Mutating a nanobody against an NTF2 fold immunity protein

The target is an NTF2 fold immunity protein domain-containing protein from Acinetobacter shaoyimingii. The site lies mostly on its beta strands, with neighboring loops and a bit of helix, and it mixes hydrophobic side chains with charged and polar ones. The binder is a 118-residue nanobody.

Target sequence: MTYSLEQSHDTWMNAYYLGKIDILKKYEHPHLKVLFRDSGIIETQLDRYERIRHAIQNGVWKPKKYDIDIEEFEYNEQNTRCKISMKSANGRLILEELWTFEASWKILALNV

Starting nanobody: QVQLQESGGGLVQAGGSLRLSCAASGYTFPIEFVGWYRQAPGKEREFVAAIMPGDWPFYADSVKGRFTISRDNAKNTVYLQMNSLKPEDTAVYYCAAFKDSKKRWQYWGQGTQVTVSS

Folding the sequences together gives this model.
């Protein structure tokens, strides 16, 4: 049975907070790119895993936990891609994710 | 070597529209990631819009609903359609592109001035 987008997203978020790279790999597309809007930094999947692994090895993995109050889902016509916009209670955009479905849901882009 | 050249800037009255273009050369395939940033005098450069993998656009909150980013792969050109312009949109606008080997935007244009008068 294939996980729903919501189940995949929840599992992925938990794996990120816990630094579980083996689980992250299951839910992240090999071509994942992360854009950090304010700094202009672009992180590839390999850069992302090196950063997480290094922080865990040094005992300093403390990813920011966001207070998400609103999640908005925007699917394409084929239901094979979905943009998830996560916002605070006052509607301020906190982050956006682009998920794609091939054999399972995998995140392809993350805008922070 | 990828080279980016912006055009389409200028002076416009508040409420007006402009269309910025960013032409890429020195590459036979479309740049995978493209984005627009802007910088007003005395302020830090800020994000405006980007096209991420899957050709899905992302926008800064301040421009969402007013600006539209798009690309024409046949022309190796990226566009920023700017509608309902406000004086606070006055800035030098830069396009940027990314190729996989780096941790940040690798290629930047020289910028194009947009001035919105009240």
């Amino acid at each position: 049975m294939t996980y729903s987008l919501e189940q995949s997203h929840d599992t992925w978020m938990n794996a990120y907070y816990l630094g579980k790279i083996d689980i992250l790999k299951k839910y992240e597309h090999p071509h994942l790119k992360v854009l950090f809007r304010d700094s202009g930094i672009i992180e590839t999947q390999l850069d992302r895993y090196e950063r997480i692994r290094h922080a865990i090895q040094n005992g300093v993995w403390k990813p920011k936990k966001y207070d998400i109050d609103i999640e908005e889902f925007e699917y394409n016509e084929q239901n094979t891609r979905c943009k998830i916009s996560m916002k605070s209670a006052n509607g301020r955009l906190i982050l956006e994710e682009l998920w794609t479905f091939e054999a399972s849901w995998k995140i392809l882009a993350l805008n922070v | 070597q990828v080279q980016l050249q912006e055009s389409g800037g200028g002076l416009v009255q508040a409420g007006g529209s402009l269309r910025l273009s960013c032409a890429a050369s020195g590459y036979t395939f479309p740049i995978e990631f493209v984005g627009w940033y802007r910088q007003a005098p005395g302020k830090e450069r800020e994000f405006v819009a980007a096209i991420m993998p899957g050709d899905w656009p992302f926008y800064a909150d301040s421009v969402k609903g007013r600006f539209t980013i798009s690309r024409d792969n046949a022309k190796n050109t990226v566009y920023l359609q700017m509608n309902s312009l406000k004086p606070e949109d006055t800035a030098v606008y830069y396009c940027a592109a990314f190729k996989d080997s780096k941790k940040r935007w690798q290629y930047w244009g020289q910028g194009t001035q947009v001035t919105v008068s009240s």

Every structure and binding outcome here comes from computation, and none from experiment. Residues are numbered sequentially along each chain, not by an antibody scheme.

In the starting model, the nanobody's CDR2 loop lies against the target's Lys33, Leu35, Leu98 and the strand from Leu108 to Asn111, while CDR3 reaches toward Ile42 and Asp47. A script picks the mutations, and each variant is built on and compared with the best design so far, the incumbent.

Under F58N and S101Y, predicted affinity for the target goes up. In CDR2, Phe58 only rests against the target's Asn111, whereas Asn58 hydrogen bonds to it, amide to amide, and also touches Leu35. In CDR3, Tyr101 reaches the target's His31, where serine had no lasting contact. The pose shifts too, with the binder's Tyr37 gaining a hydrogen bond to the target's Gly40 backbone and its Lys64 losing a salt bridge to Glu96. Neither mutation can take sole credit, and both carry forward.

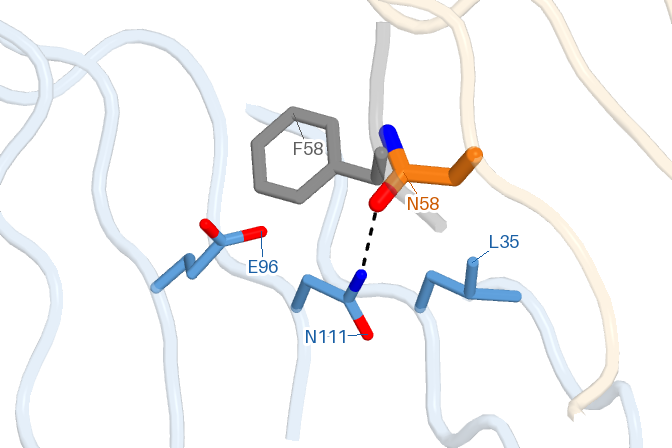
F58N beside the target's Leu35, Glu96 and Asn111, with the old side chain gray, the new one orange and target residues blue. These views use one predicted model apiece and draw its polar contacts as dashes; the text counts only contacts that most of the models share.

Basically, W56H pushes predicted binding sharply downward. Trp56 in CDR2 spreads across the target's Lys83, Glu96, Glu97, Leu98, Ala109 and Asn111, and with histidine the nanobody cannot be placed reliably. A smaller, more polar ring probably cannot cover this broad patch. Tryptophan stays.

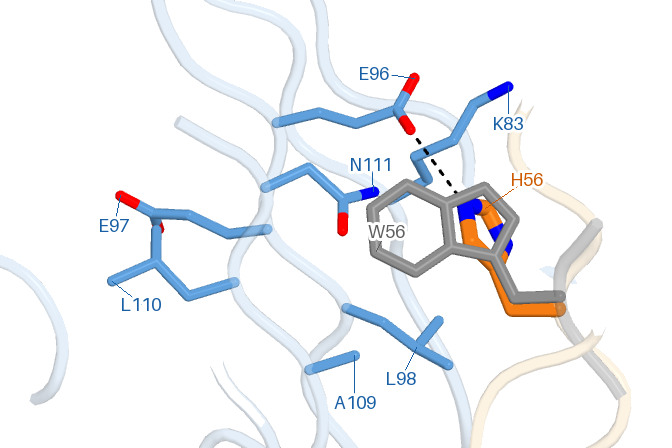
W56H with target residues including Lys83, Glu96, Leu98 and Ala109.

With Y59L, F98L and R104G in place, the binder is predicted to underperform the incumbent. Position 59 in CDR2 only grazes the target's Arg37 either way. In CDR3, leucine at 98 keeps the contact with the target's Ile42 but loses those with Lys33 and Thr44, and Gly104 gives up arginine's salt bridge to Asp47. The shorter reach at 98 may matter, but the effects cannot be separated, and all three are dropped.

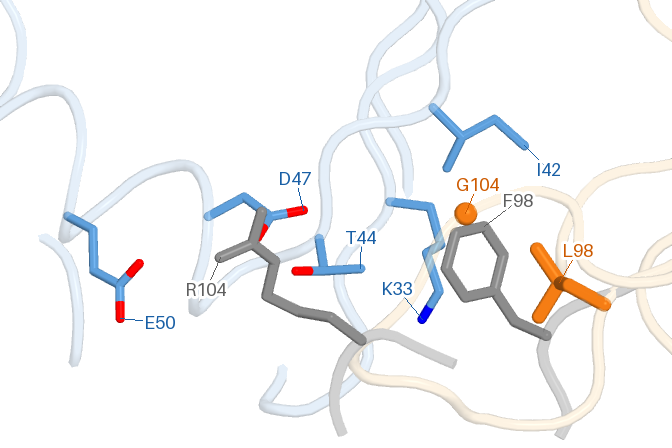
F98L and R104G near the target's Lys33, Ile42, Thr44 and Asp47.

Under M52L, modelled affinity rises. Leu52 in CDR2 keeps methionine's contacts with the target's Leu35 and Ala109 while letting go of Lys33, and the binder's Trp56 picks up Leu110. A compact, less flexible side chain plausibly fits this hydrophobic spot better, even though the binder's Asp61 loses a salt bridge to Arg37. Leucine joins the incumbent.

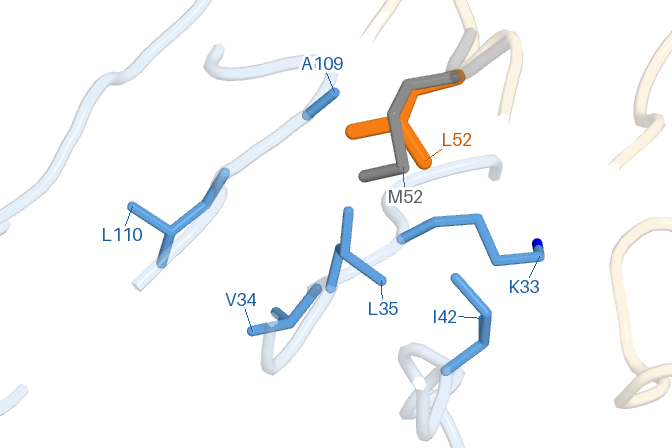
M52L among the target's Lys33, Leu35, Ile42 and Ala109.

F33I moves expected binding upward. Neither side chain at this CDR1 position holds a steady contact in the current pose, so the effect looks indirect. The neighboring Glu32 gains a salt bridge to the target's Lys33, and the binder's Phe98 gains contact with Thr44, perhaps because the loops settle differently around the smaller residue. Ile33 is kept.

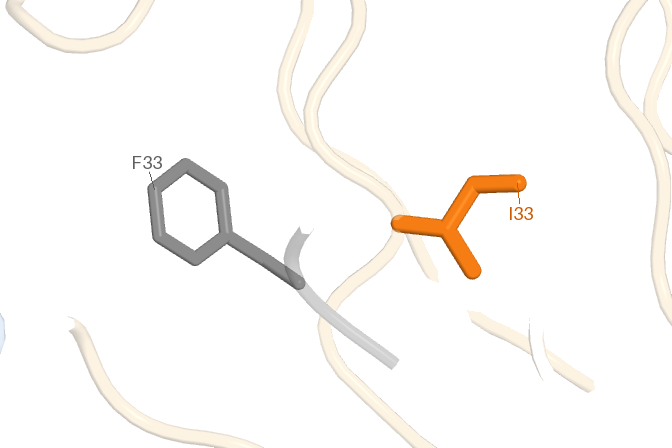
F33I, with no target residue near enough to be drawn.

With V34Y, G54R and Y101L, the modelled binder falls far short of the incumbent. Tyr34 loses valine's contact with the target's Ile42. Gly54 in CDR2 had a backbone hydrogen bond to the target's Arg81, and arginine now sets another positive charge beside it, a likely source of repulsion. Leu101 still touches the target's His31 but loses Pro30 and the backbone hydrogen bond to Lys33. Any of these could hurt, and none is kept.

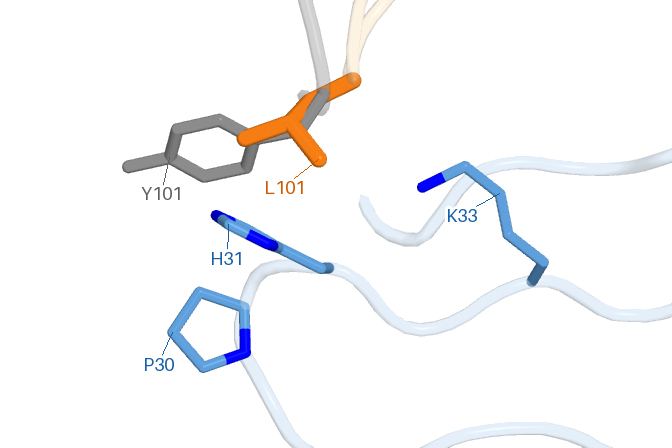
Y101L next to the target's Pro30, His31 and Lys33.

Under P53L and G54K, predicted affinity drops steeply. Leu53 holds on to the target's Leu108 but loses proline's contact with Lys33, while Lys54 forfeits the hydrogen bond to Arg81 and finds no stable partner. Proline and glycine both shape turns, so replacing them together may distort CDR2. The incumbent stands.

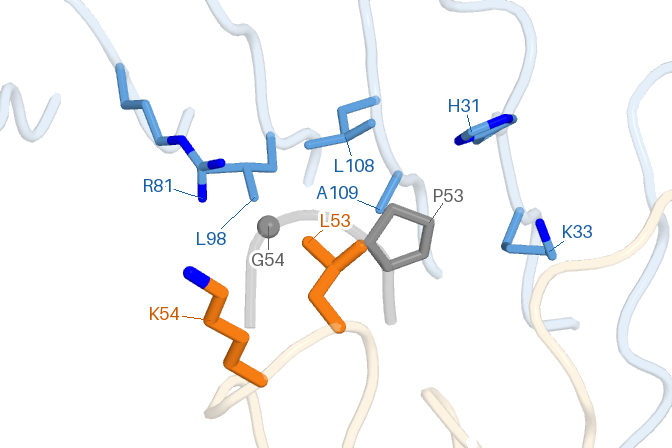
P53L and G54K near the target's Lys33, Arg81 and Leu108.

The combination of L52A, G54L and Y101N drives computed binding far downward. No dependable pose emerges, so only the old contacts offer clues. Alanine is probably too short to fill leucine's place against the target's Leu35 and Ala109, leucine adds bulk by Arg81, and asparagine lacks the ring that lay on Pro30 and His31. The variant is discarded.

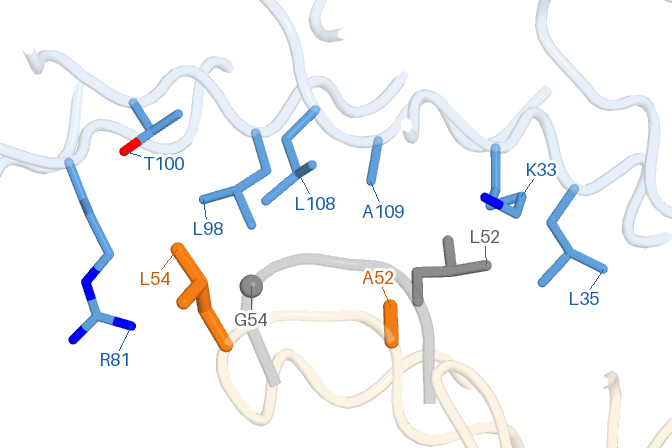
G54L and L52A with the target's Leu35, Arg81, Leu98 and Ala109.

With V34G, K103Q and R104K, the binder appears to match the incumbent in the prediction. Lys104 preserves the salt bridge to the target's Asp47, as a like-for-like charge swap might, and position 103 just brushes Thr44 before and after. Gly34 loses its hold on Ile42, and the binder's Glu32 loses its salt bridge, at no evident net cost. With no gain, the incumbent stays.

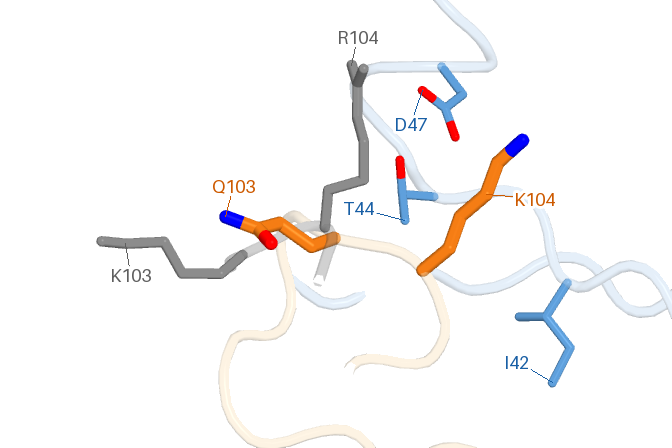
R104K and K103Q near the target's Ile42, Thr44 and Asp47, with the old binder laid onto the new pose.

Under E32R, expected affinity falls a long way. Glu32 in CDR1 pairs with the target's Lys33, while arginine makes no lasting contact. Since the previous variant lost this salt bridge without an overall penalty, the damage may come more from putting a bulky positive residue near the lysine than from the missing pair. Glutamate remains.

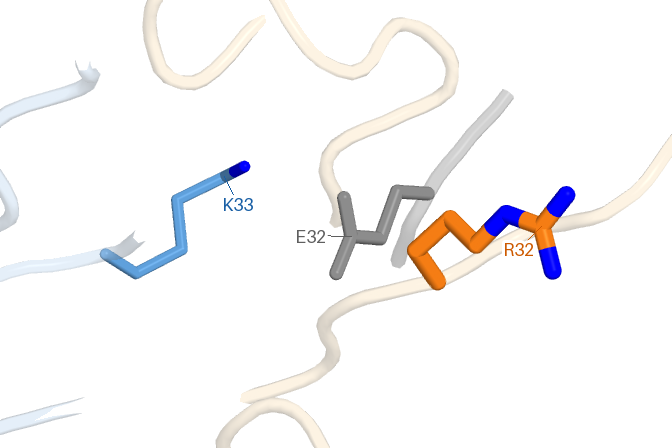
E32R and the target's Lys33.

Together, W56I, Y101T and R104S push modelled binding strongly downward. The complex has no trustworthy pose. The variant removes the tryptophan from the patch around the target's Leu98, the tyrosine from His31 and the arginine from Asp47. Given W56H, the tryptophan is the leading suspect, though it is not isolated here. Nothing carries forward.

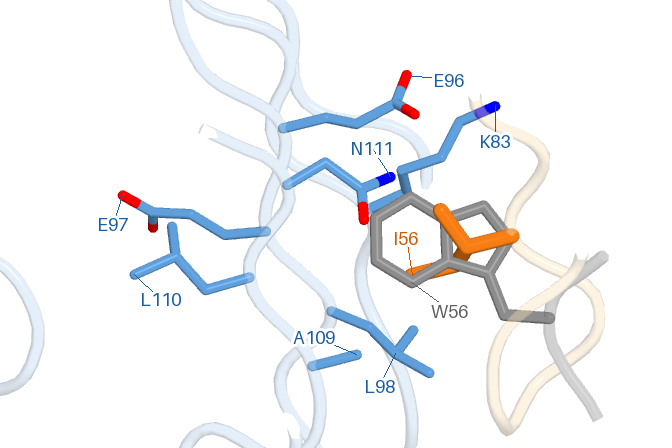
W56I facing target residues including Lys83, Glu96, Leu98 and Ala109.

With R104S alone, the binder is predicted to run level with the incumbent. The salt bridge to the target's Asp47 gives way to a hydrogen bond with the Ile42 backbone. The positive charge therefore seems dispensable, and this mutation is unlikely to explain the previous collapse by itself. Arg104 stays for now.

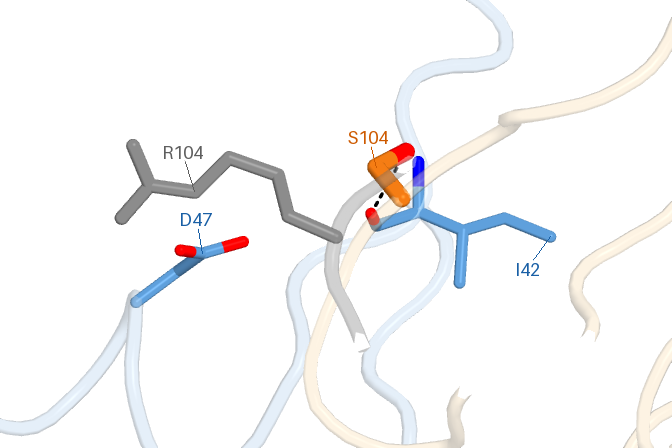
R104S near the target's Ile42 and Asp47, with the old binder laid onto the new pose.

Under K103S, R104S and W105T, computed affinity goes up. Ser104 now hydrogen bonds to the target's Asp47. Position 103 still only skims Thr44, and neither tryptophan nor threonine at 105 has a steady contact in these models. As R104S alone was neutral, the gain presumably needs at least one of its companions. Smaller residues may let CDR3 sit more comfortably, though the contacts do not show how. All three are adopted.

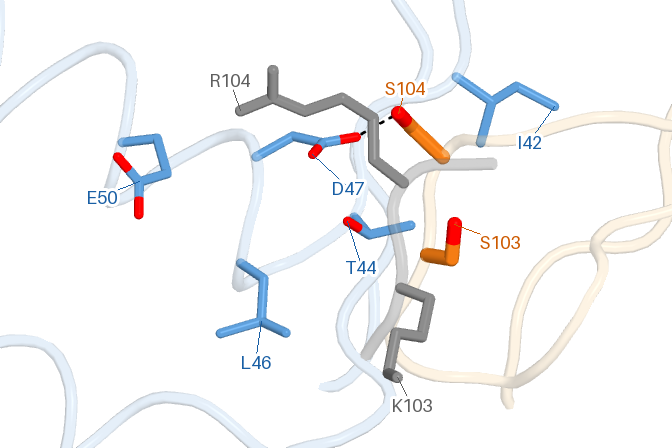
R104S and K103S near the target's Ile42, Thr44 and Asp47.

Basically, N58I with S104M sends predicted binding far downward. Both trade a hydrogen bond for nonpolar contact: Ile58 leans on the target's Asn111, Leu35 and Arg37, and Met104 on Asp47. Covering polar groups without bonding to them is probably costly. The binder's Phe98 also slips off Lys33 and Thr44. Both mutations are rejected.

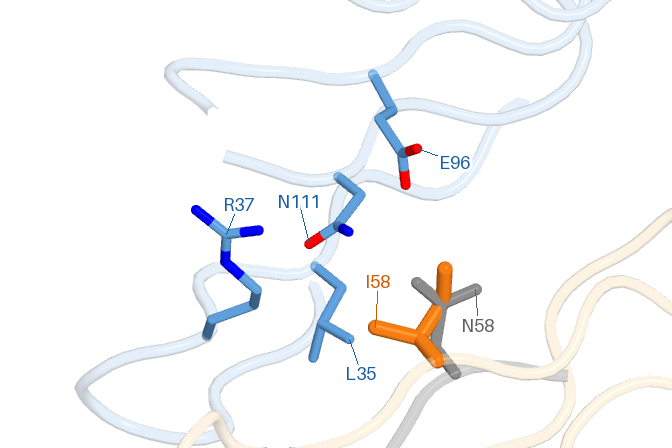
N58I beside the target's Leu35, Arg37 and Asn111.

With G54F in place, the binder is expected to trail the incumbent badly. Glycine sits only lightly against the target's Arg81, Leu98 and Leu108, and phenylalanine presses on all of them. However, the binder's Leu52 loses Ala109 and its Pro53 loses Lys33, suggesting that the ring displaces CDR2 or that the turn needs glycine's flexibility. This fits the earlier variants with large residues at 54, so glycine stays.

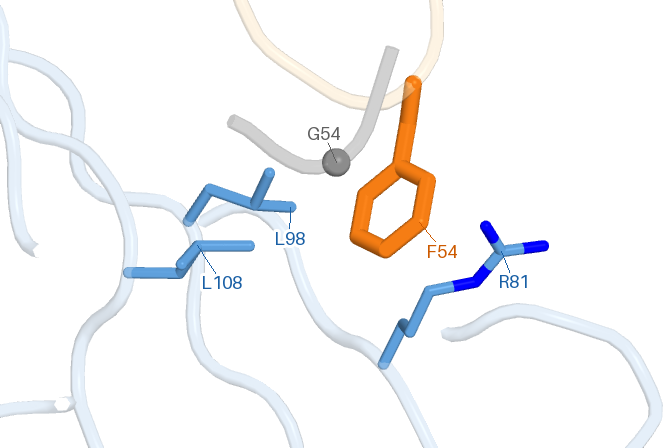
G54F against the target's Arg81, Leu98 and Leu108.

Under L52Y, F98H and S104G, modelled affinity plunges. No convincing pose is found. Tyrosine may be too large for leucine's spot by the target's Leu35 and Ala109, histidine alters the ring that lay on Lys33, Ile42 and Thr44, and glycine removes the hydroxyl facing Asp47. The cause is unresolved, and the incumbent is unchanged.

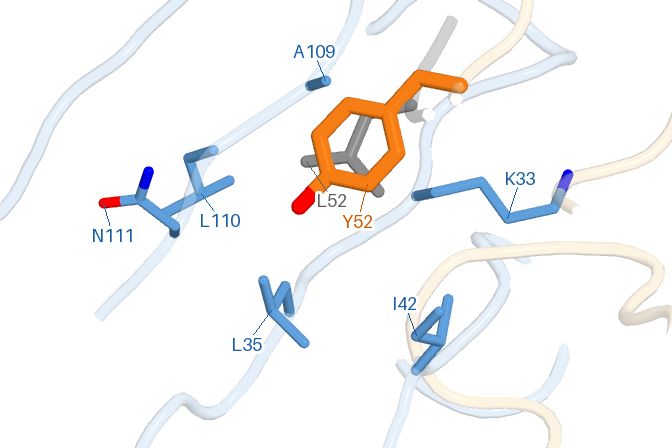
L52Y near the target's Lys33, Leu35 and Ala109, with the variant laid onto the earlier design's pose.

S104V pushes predicted binding downward. Valine touches the target's Asp47 but cannot make serine's side-chain hydrogen bond, and the binder's Phe98 loses contact with Lys33. As with methionine, a hydrophobic group seems a poor neighbor for the carboxylate. Serine is retained.

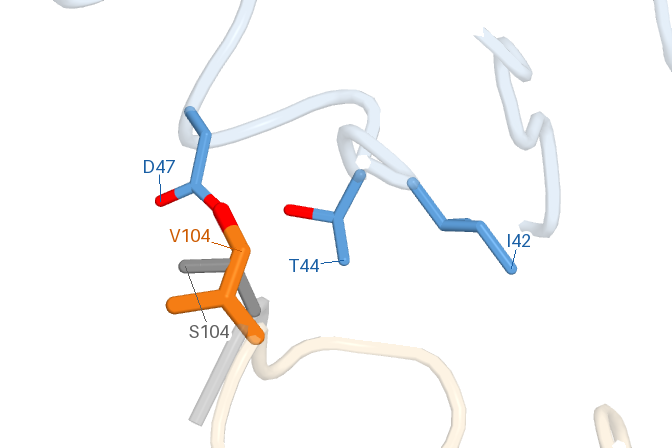
S104V with the target's Ile42, Thr44 and Asp47.

With F98Q, the binder is predicted to outbind the incumbent. Phenylalanine lay against the target's Lys33, Ile42 and Thr44, whereas glutamine hydrogen bonds to Lys33 and the Ile42 backbone. The binder's Ser104 also gains hydrogen bonds to Thr44, although Tyr101 loses its backbone bond to Lys33. An amide can both donate and accept, which seems to suit this spot better than a nonpolar ring. Gln98 carries forward.

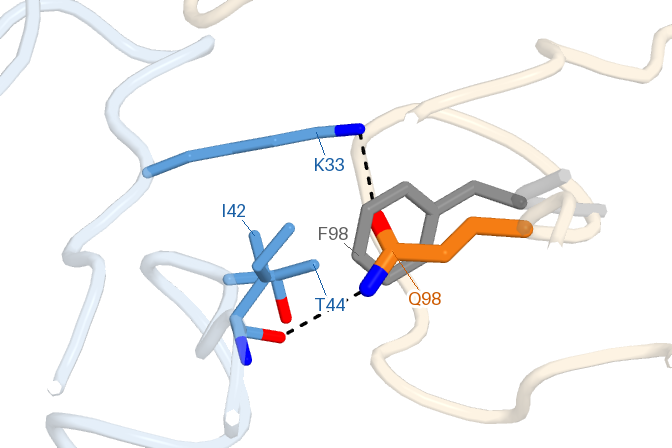
F98Q among the target's Lys33, Ile42 and Thr44.

Under S104G, computed affinity holds steady. Glycine loses serine's hydrogen bonds to the target's Thr44 and its side-chain bond to Asp47, but keeps the backbone bond to Asp47. The hydroxyl thus appears optional, which suggests that valine's problem was its nonpolar bulk more than the missing bond. The incumbent keeps serine.

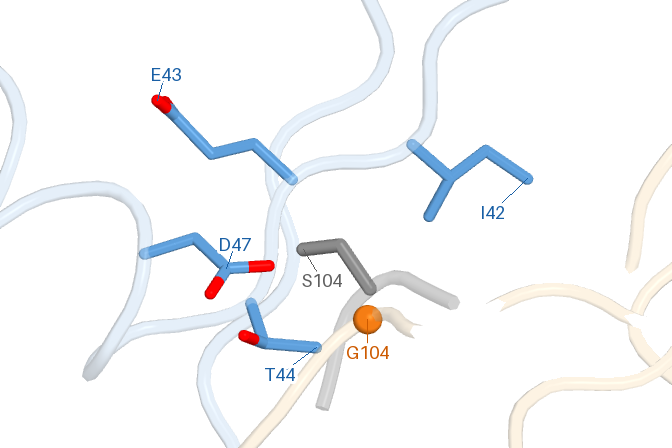
S104G near the target's Ile42, Glu43, Thr44 and Asp47.

The best design overall is the one produced by F98Q. It carries F33I, M52L, F58N, F98Q, S101Y, K103S, R104S and W105T, has a confidently modelled interface, and is predicted to bind far better than the starting nanobody.

Final nanobody: QVQLQESGGGLVQAGGSLRLSCAASGYTFPIEIVGWYRQAPGKEREFVAAILPGDWPNYADSVKGRFTISRDNAKNTVYLQMNSLKPEDTAVYYCAAQKDYKSSTQYWGQGTQVTVSS

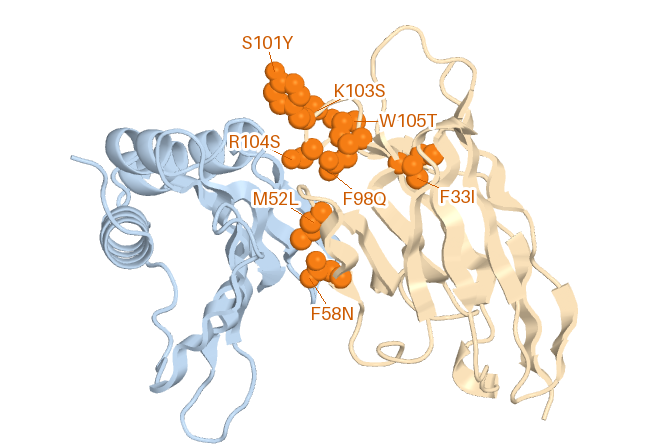
The final complex, with the target pale blue, the binder pale orange and the side chains that differ from the start as orange spheres.

So what does this target want? The predictions favor a closely fitted CDR2: Trp56 spread over the patch around the target's Leu98 and Ala109, a medium-sized hydrophobic Leu52 on Leu35 and Ala109, and the Pro53 and Gly54 turn left intact. Around that core they favor polar partners, with the binder's Glu32 facing the target's Lys33 and Gln98 linking Lys33 to the Ile42 backbone. Asn58 at the target's Asn111 and Tyr101 on His31 are favored as a pair, as is a trimmed, polar stretch from 103 to 105 near Thr44 and Asp47. Position 104 itself tolerates serine, glycine or a positive residue.

The models argue against shrinking Trp56, adding bulk at 54, putting a positive charge at 32, or setting a hydrophobic side chain at 104 against the target's Asp47.